Substitutions in an antibody Fv against a Micromonosporaceae flavin reductase

The target sequence, possibly just one domain of the reductase: MSLHVPTRPSWACAGCGHAWPCSDSRQQLTIEYADARVSLSIYLATNMVEAMTDLPAGHGGDLRWRFLGWL

The starting antibody: VH: EVQLVESGGGLVQPGRSLTLSCGASGFTFSDDIMHWVRQAPGKGLEWVSGISGNGIFAGYADSVKGRFIISRDNAKNSLYLHMRSLTAEDTALYYCAKDYGDGKTKTGALEYWGQGTLVTVSS VL: QSVLTQPPSVSAAPGQKVAISCSGSTSNFGTYYISWYQQFPGTAPKLLLYDNKKRPSGIPDRFSGSKSGTSATLGITGLQTGDEAVYFCSTENYEYPRLLFGGGTKLTVL

Computed backbone of the complex, before any changes:
């Protein structure tokens, strides 16, 4: 399936199994949020905060890079 | 034509600091994720650091975290690596590299590379 | 250990084919995107493949990639003497995005 959304608690992509945001989800989100950069940033930051509760402690800086650094 | 030109390498003593520069042309620099990758003589490639297009988010290899700072000046189309507390293990050719595409949808695939600048840390 | 393992060398004759393997040390290897780079002596690496098997513009289709559970493979067919180089695999660590490179595989075309 082509639905590229995160699964919890692993944060792997439901569609392809790669770590979310996966390559396909980044492309789809960029298109979907064209000219809506603030909204995309809020969406990704919300997911990052959720991921902080699921993923190992002590990697917070890496999560900012993972979720927001590709923008 | 995309060009990445590194500079600022040289011979330095352990414990000293050095700043590397990378001048970029041929693409919209401010959109693109940029990286530093190093290669010790006769060895493989080691990712050092990456920085988002707007400069707000950065990633670092564990071996350099706390000692190196990546930065960019988008008005000058320039990428920097500020290296402090250098050791012999930092001796390498340092490459500036551009992430694949226009920098909006991918990370981790390094599309364009400079030719590198050599840093030698020796007493 | 969080490393990508490649054979140190492979060889084949001109016109033949070769496969270069890249394996991860973690059970999560299947979630990794793999890139491949070619490096000639004295030059910077060049991107050959990204997203496991996609070719950038200008890379001929005799370079191919595949990935299964615990490993990825770079395939090169129709070997030419000009293919003699070091080939690196690379991945982003999916949980904590940092780039990792394999140790490199030296291809000799005999």
């Amino acid at each position: 399936m082509s639905l590229h959304v995160p699964t919890r608690p692993s944060w792997a992509c439901a569609g392809c199994g790669h770590a979310w945001p996966c390559s396909d989800s980044r492309q789809q989100l960029t298109i979907e949020y064209a000219d809506a950069r603030v909204s995309l940033s809020i969406y990704l930051a919300t997911n990052m905060v959720e991921a902080m509760t699921d993923l190992p402690a002590g990697h917070g800086g890496d999560l900012r890079w993972r979720f927001l650094g590709w923008l | 034509e995309v060009q990445l030109v590194e500079s600022g390498g040289g011979l330095v003593q352990p414990g000293r600091s050095l700043t590397l520069s990378c001048g970029a042309s041929g693409f919209t620099f401010s959109d693109d994720i940029m990286h530093w990758v190093r290669q010790a003589p006769g060895k493989g490639l080691e990712w050092v650091s990456g920085i988002s297009g707007n400069g707000i988010f950065a990633g670092y290899a564990d071996s350099v975290k706390g000692r190196f700072i990546i930065s960019r000046d988008n008005a000058k189309n320039s990428l920097y690596l500020h290296m402090r507390s250098l050791t012999a293990e930092d001796t390498a050719l340092y490459y500036c590299a551009k992430d694949y595409g226009d920098g909006k949808t991918k990370t981790g695939a390094l599309e364009y590379w400079g030719q590198g600048t050599l840093v030698t840390v020796s007493s | 250990q969080s490393v990508l393992t490649q054979p140190p060398s492979v060889s084949a004759a001109p016109g033949q084919k070769v496969a270069i393997s890249c394996s991860g040390s973690t059970s999560n290897f299947g979630t990794y995107y793999i890139s491949w780079y070619q490096q000639f002596p004295g030059t910077a690496p060049k991107l050959l493949l990204y997203d496991n098997k996609k070719r950038p513009s200008g890379i001929p289709d005799r370079f191919s990639g595949s990935k299964s559970g615990t490993s990825a493979t770079l395939g090169i067919t129709g070997l030419q003497t000009g293919d003699e180089a070091v080939y690196f695999c690379s991945t982003e660590n999916y949980e904590y995005p940092r780039l990792l490179f394999g140790g490199g595989t030296k291809l000799t075309v005999l």

Numbering is sequential along each chain. Antibody residues are marked VH or VL, and unmarked residues belong to the target. Structures are modelled, and whether binding rises, falls or holds is decided by computation, without measurement.

At the outset, CDR-H1 and CDR-H2 lie against the target's tail, from Arg64 to Trp70, while CDR-H3 meets the helix bearing Arg26, Gln27 and Thr30. VL covers the Gly17–Ala19 loop and Ser23, and its CDR-L3 reaches His59, Asp62 and Trp65. Each trial is compared with the parent sequence, the best design up to that point.

Trial 1. Is VH F57K with VL Y33L deleterious to binding?

Prediction: Yes, deleterious. In the parent, VH Phe57 rests against Arg64, Trp65, Leu68 and Gly69, while VL Tyr33 contacts His18 and hydrogen-bonds to the Ser23 backbone. The variant cannot be placed reliably. Lysine brings positive charge to a partly hydrophobic patch beside an arginine, and leucine lacks a hydroxyl, so either could be responsible.

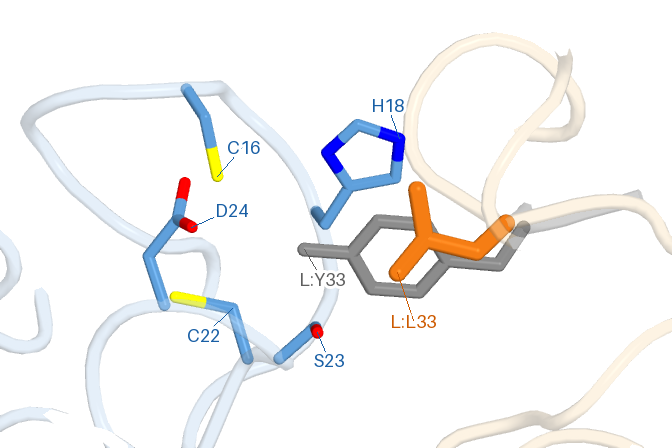
VL Y33L on the parent's pose near His18, Ser23 and Asp24, with the old side chain gray, the new one orange and target residues blue. Only one of the repeated predictions is pictured each time, with dashes for its possible hydrogen bonds; the discussion ignores those that don't recur across predictions.

Trial 2. Is VH S52F with VL P97Y a gain-of-affinity combination?

Prediction: No, it reduces affinity. VH Ser52 sits against Gly69 and VL Pro97 against Trp65. With aromatic rings at both positions, no convincing complex forms, perhaps because one or both spaces are too tight.

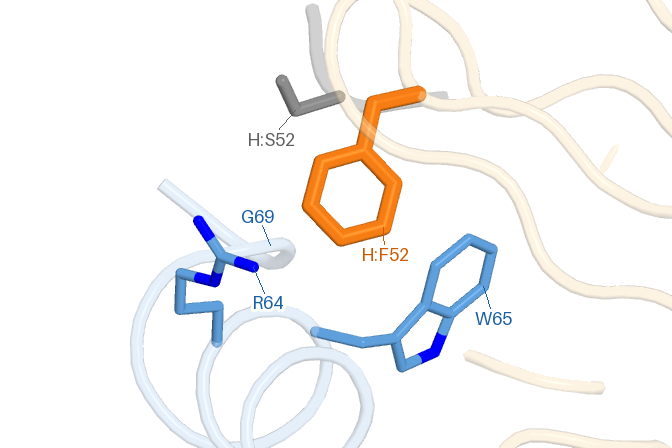
VH S52F with Arg64, Trp65 and Gly69.

Trial 3. Could VH F57L/K106R weaken the interaction?

Prediction: Unlikely; it should stay similar. VH Leu57 covers the same residues as the phenylalanine, suggesting that an aliphatic side chain can serve this patch too. VH Arg106 only grazes Arg26, as the lysine does. The parent is retained.

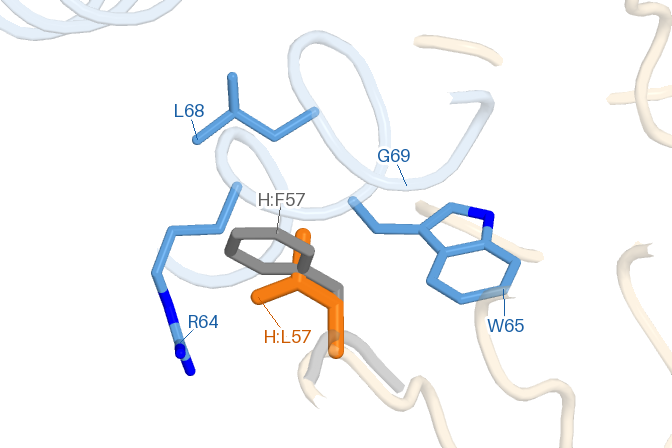
VH F57L with Arg64, Trp65, Leu68 and Gly69.

Trial 4. How does VH S52K/F57Y compare with the parent sequence?

Prediction: It probably underperforms, and its position on the target is uncertain. Tyrosine adds only a hydroxyl to the ring beside Leu68, whereas lysine puts a long, charged chain where serine fits against Gly69. Crowding at VH 52 is plausible, though the tyrosine may also contribute.

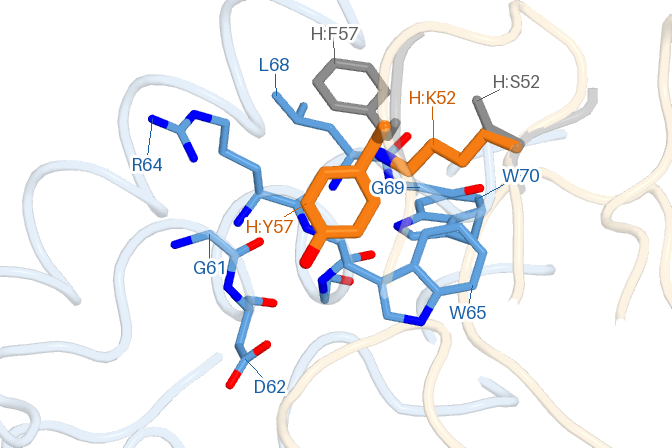
VH S52K/F57Y on the parent's pose, near Arg64, Trp65, Leu68 and Gly69.

Trial 5. Does VH K104P with VL P97S/R98L leave affinity intact?

Prediction: Yes, affinity is about the same. VH Pro104 still touches Thr30 but loses the lysine's backbone hydrogen bond to it. VL Ser97 gives up the contact with Trp65, and VL Leu98 the salt bridge to Asp62. These interactions appear dispensable here, and the parent stays.

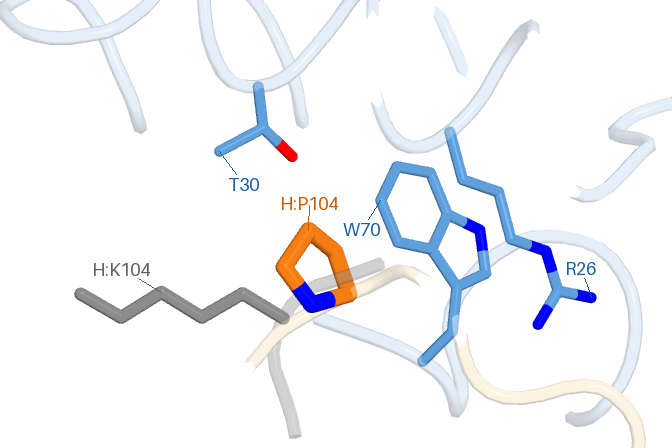
VH K104P with Arg26, Thr30 and Trp70.

Trial 6. Is VH I33Q with VL T31N/Y94N deleterious to binding?

Prediction: No, it is neutral. VH Gln33 keeps Trp65 but trades Trp70 for a hydrogen bond to the Gly69 backbone. VL Asn31 bonds to His18 through its main chain, and VL Asn94 replaces ring packing on Ala19 with bonds to the Ala19 and Pro21 backbone. Polar gains seem to balance lost packing, and nothing is carried forward.

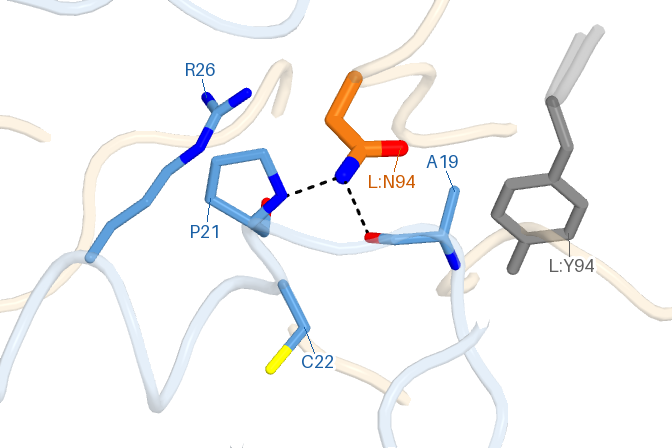
VL Y94N with Ala19, Pro21 and Cys22, the parent laid onto the variant's pose.

Trial 7. Is VH G53R with VL E95I a gain-of-affinity combination?

Prediction: Yes, affinity improves. VH Gly53 has no lasting contact, but arginine reaches the target's C-terminus, hydrogen-bonding to the Trp70 backbone, packing against Leu71 and pairing with it backbone to backbone. VL 95 stays peripheral, brushing His59 instead of Arg66, while the main chain of VL Thr31 and VL Tyr32 gains bonds to His18. The contacts point to the arginine, although it is not tested alone. Both substitutions enter the parent sequence.

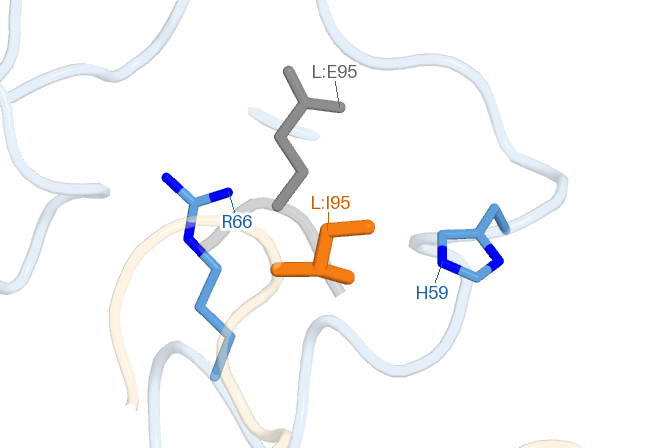
VL E95I with His59 and Arg66.

Trial 8. Could VH I51E/G59M with VL Y33F weaken the interaction?

Prediction: Yes, it likely weakens it. VL Tyr33 now contacts His18 and Ser23 and hydrogen-bonds to Asp24; phenylalanine, lacking the hydroxyl, keeps none of this. VH Met59 adds packing on Asp62 and Trp65, and VH 51 remains marginal. The antibody also shifts, costing VH Arg53 its side-chain hold on Trp70 and Leu71, so the loss may have several sources.

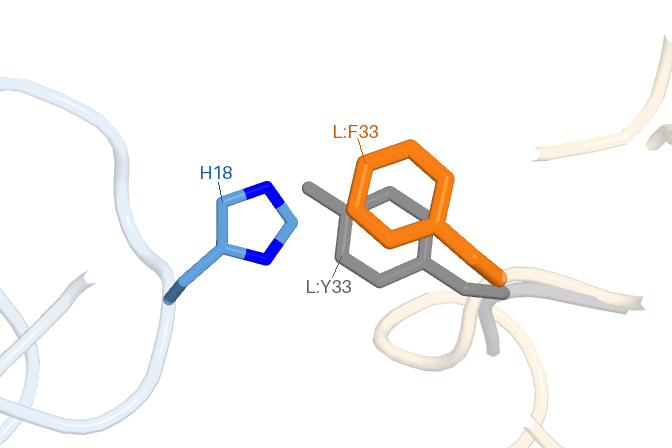
VL Y33F with His18, the parent laid onto the variant's pose.

Trial 9. How does VH G59A with VL T31I compare with the parent sequence?

Prediction: It probably matches it. The added methyl of VH Ala59 settles against Trp65. VL Ile31 loses threonine's packing on Cys16 and His18 but keeps the bond to His18, which comes from the main chain and so needs no particular side chain. The parent is unchanged.

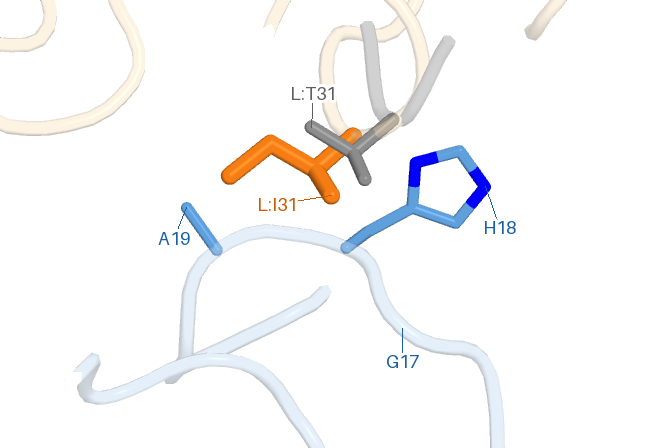
VL T31I with Gly17, His18 and Ala19, the parent laid onto the variant's pose.

Trial 10. Does VH S52P with VL Y33M leave affinity intact?

Prediction: No, affinity drops sharply, and no dependable binding mode emerges. Proline is small, but it could distort CDR-H2 where it meets Gly69, right beside VH Arg53. Methionine offers neither tyrosine's ring for His18 nor its hydroxyl for Asp24.

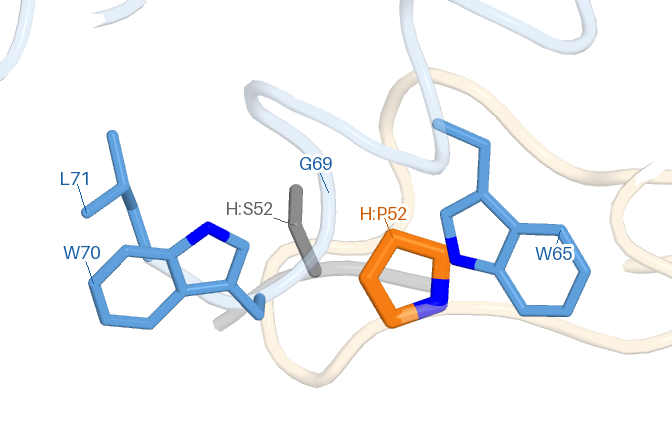
VH S52P with Trp65, Gly69, Trp70 and Leu71.

Trial 11. Is VH I33Q with VL P97F deleterious to binding?

Prediction: Yes, deleterious. VH 33 moves from Trp70 to Trp65, and VL Phe97 packs against Trp65 where proline makes a backbone hydrogen bond. The complex rearranges, and VH Arg53 loses its bond to Trp70 and nears the like-charged Arg37. Since VH I33Q is tolerated in trial 6, the bulky phenylalanine is the likelier cause, though the parents differ.

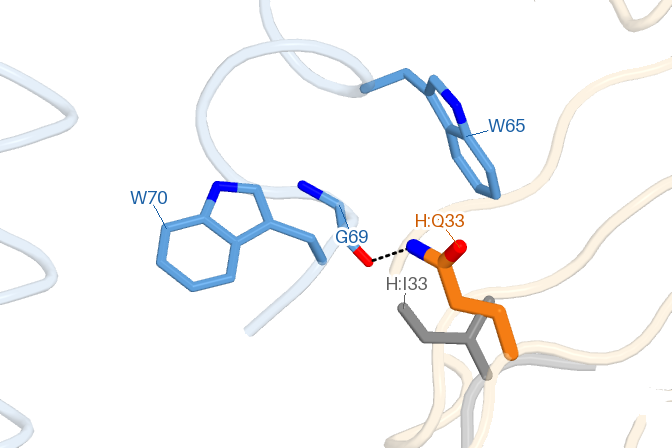
VH I33Q with Trp65, Gly69 and Trp70.

Trial 12. Is VH I33Y/G50R/R53Y a gain-of-affinity combination?

Prediction: No, it greatly reduces affinity. The model finds no settled arrangement. VH Ile33 against Trp70 and VH Gly50 near Trp65 both give way to larger residues, and the arginine that holds the C-terminus is gone. Crowding, loss of that hold, or both could explain it.

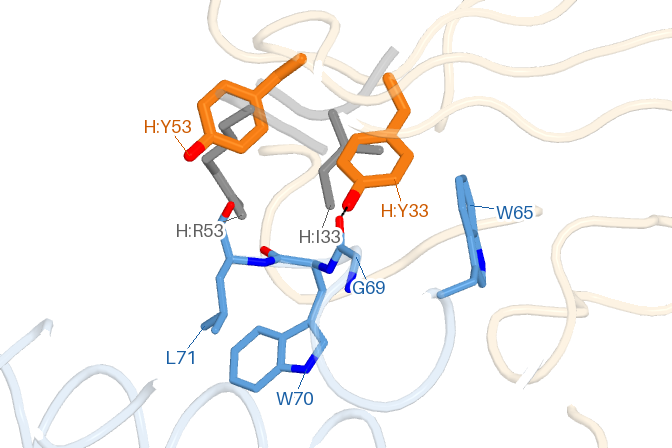
VH I33Y/R53Y with Trp65, Gly69, Trp70 and Leu71.

Trial 13. Could VH S52H/T107S with VL Y32H weaken the interaction?

Prediction: Yes, it likely weakens it severely, leaving no trustworthy pose. VH Thr107 only skims Ser23, and VL Tyr32 bonds to His18 through its backbone. Suspicion therefore falls on the ring introduced beside Gly69, in keeping with the earlier replacements of VH Ser52.

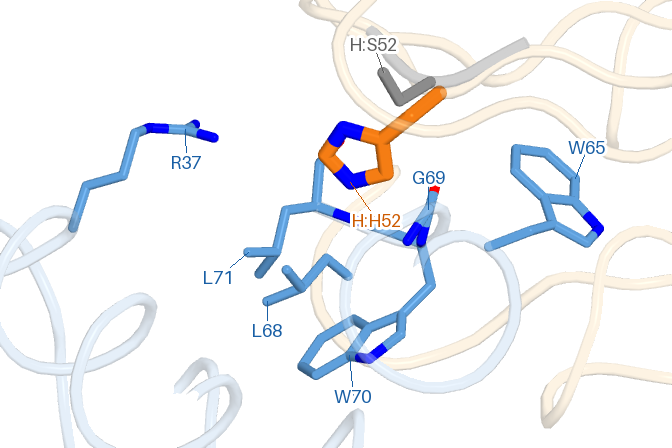
VH S52H on the parent's pose, near Trp65, Leu68, Gly69 and Trp70.

Trial 14. How does VH R53V/T107S with VL I95Y compare with the parent sequence?

Prediction: It probably underperforms. VH Val53 scarcely reaches Leu71 and makes neither of arginine's hydrogen bonds, while VH Ser107 stays marginal. VL Tyr95 gains packing on Ala19, Leu55 and Arg66, but the antibody moves and VL Pro97 loses its bond to Trp65. The added surface apparently cannot make up for these losses.

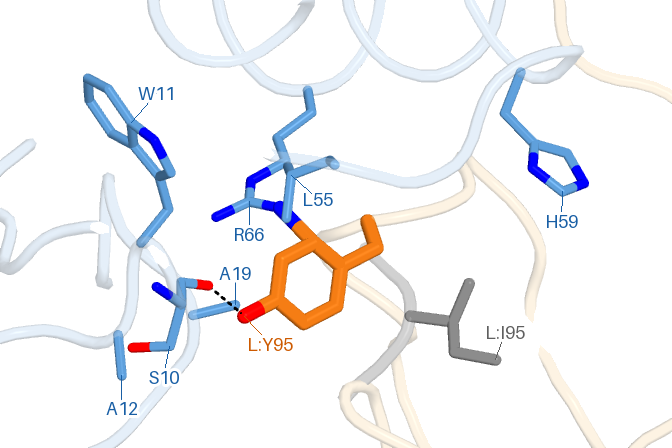
VL I95Y with Ala19, Leu55, His59 and Arg66.

Trial 15. Does VH T107L with VL Y94D leave affinity intact?

Prediction: No, affinity actually increases, by a large margin. Where threonine skims Ser23, VH Leu107 packs against Trp70, a suitable partner for a hydrophobic side chain. Nearby, VH Lys106 and the backbone of VH Lys104 gain hydrogen bonds to Gln27. VL Tyr94 has no stable contact in this parent and aspartate only brushes Ala19, so the contacts do not explain any share it has in the gain. Both substitutions are carried forward.

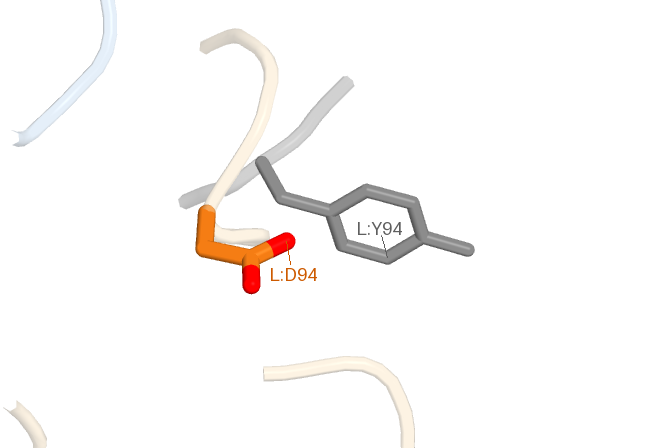
VL Y94D, with no target residue close enough to be drawn.

Trial 16. On this parent, is VH K104P with VL P97S/R98L deleterious to binding?

Prediction: No; it is advantageous. The antibody repositions, and VH Pro104 nestles among Arg26, Gln27, Thr30 and Trp70, its backbone bonding to Arg26 instead of Gln27. VL Ser97 preserves proline's bond to Trp65 and contact with Arg66. VL Leu98 exchanges the Asp62 salt bridge for packing on His59, which also gains a hydrogen bond from VH Asp62. The same set is neutral in trial 5, so its value seems to depend on the substitutions adopted since. All three are kept.

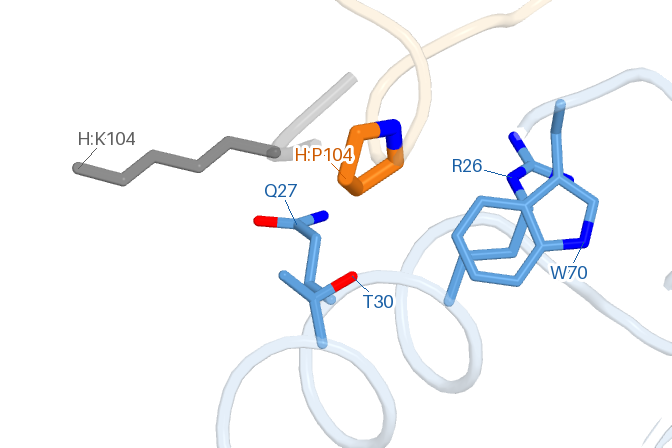
VH K104P with Arg26, Gln27, Thr30 and Trp70, the parent laid onto the variant's pose.

The best design overall carries VH G53R/K104P/T107L and VL Y94D/E95I/P97S/R98L. It has a confidently modelled interface and is predicted to bind far better than the starting antibody.

Its sequence: VH: EVQLVESGGGLVQPGRSLTLSCGASGFTFSDDIMHWVRQAPGKGLEWVSGISRNGIFAGYADSVKGRFIISRDNAKNSLYLHMRSLTAEDTALYYCAKDYGDGPTKLGALEYWGQGTLVTVSS VL: QSVLTQPPSVSAAPGQKVAISCSGSTSNFGTYYISWYQQFPGTAPKLLLYDNKKRPSGIPDRFSGSKSGTSATLGITGLQTGDEAVYFCSTENDIYSLLLFGGGTKLTVL

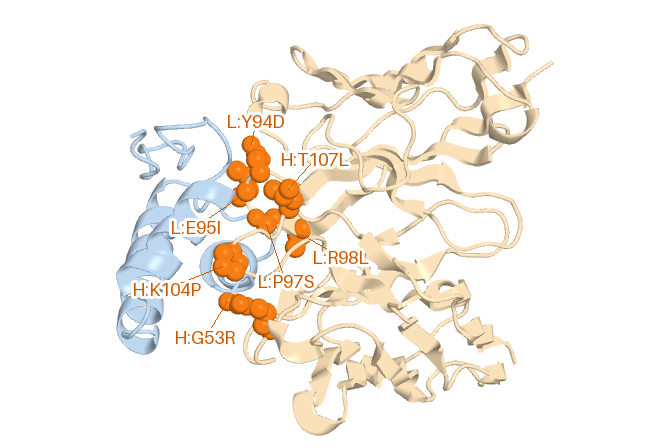
The final complex, with the target pale blue, the antibody pale orange and side chains that differ from the start as orange spheres.

For this target, the predictions favor a close fit around the tail from Trp65 to Leu71. That means hydrophobic residues at VH 33 and VH 57, a small serine at VH 52 against Gly69, and a long arginine at VH 53 reaching Leu71, despite its nearness to Arg37. In CDR-H3 they favor proline at VH 104, between the helix and Trp70, and leucine at VH 107, although the leucine's Trp70 contact is not evident in the final model, where VH Lys106 packs on both tryptophans.

In VL, the preferred residues are Tyr33 against His18 and a CDR-L3 that bonds to Trp65 and Arg66 through its backbone, with VL Ile95, VL Tyr96 and VL Leu98 covering the stretch from Leu55 to Leu63. VL 31 accepts varied side chains, and the salt bridge from VL Arg98 appears expendable.

The predictions disfavor replacing VH Ser52, VH Arg53 or VL Tyr33, and placing an aromatic ring at VL 97. Every substitution is tested in combination, so these preferences are inferences from recurring patterns.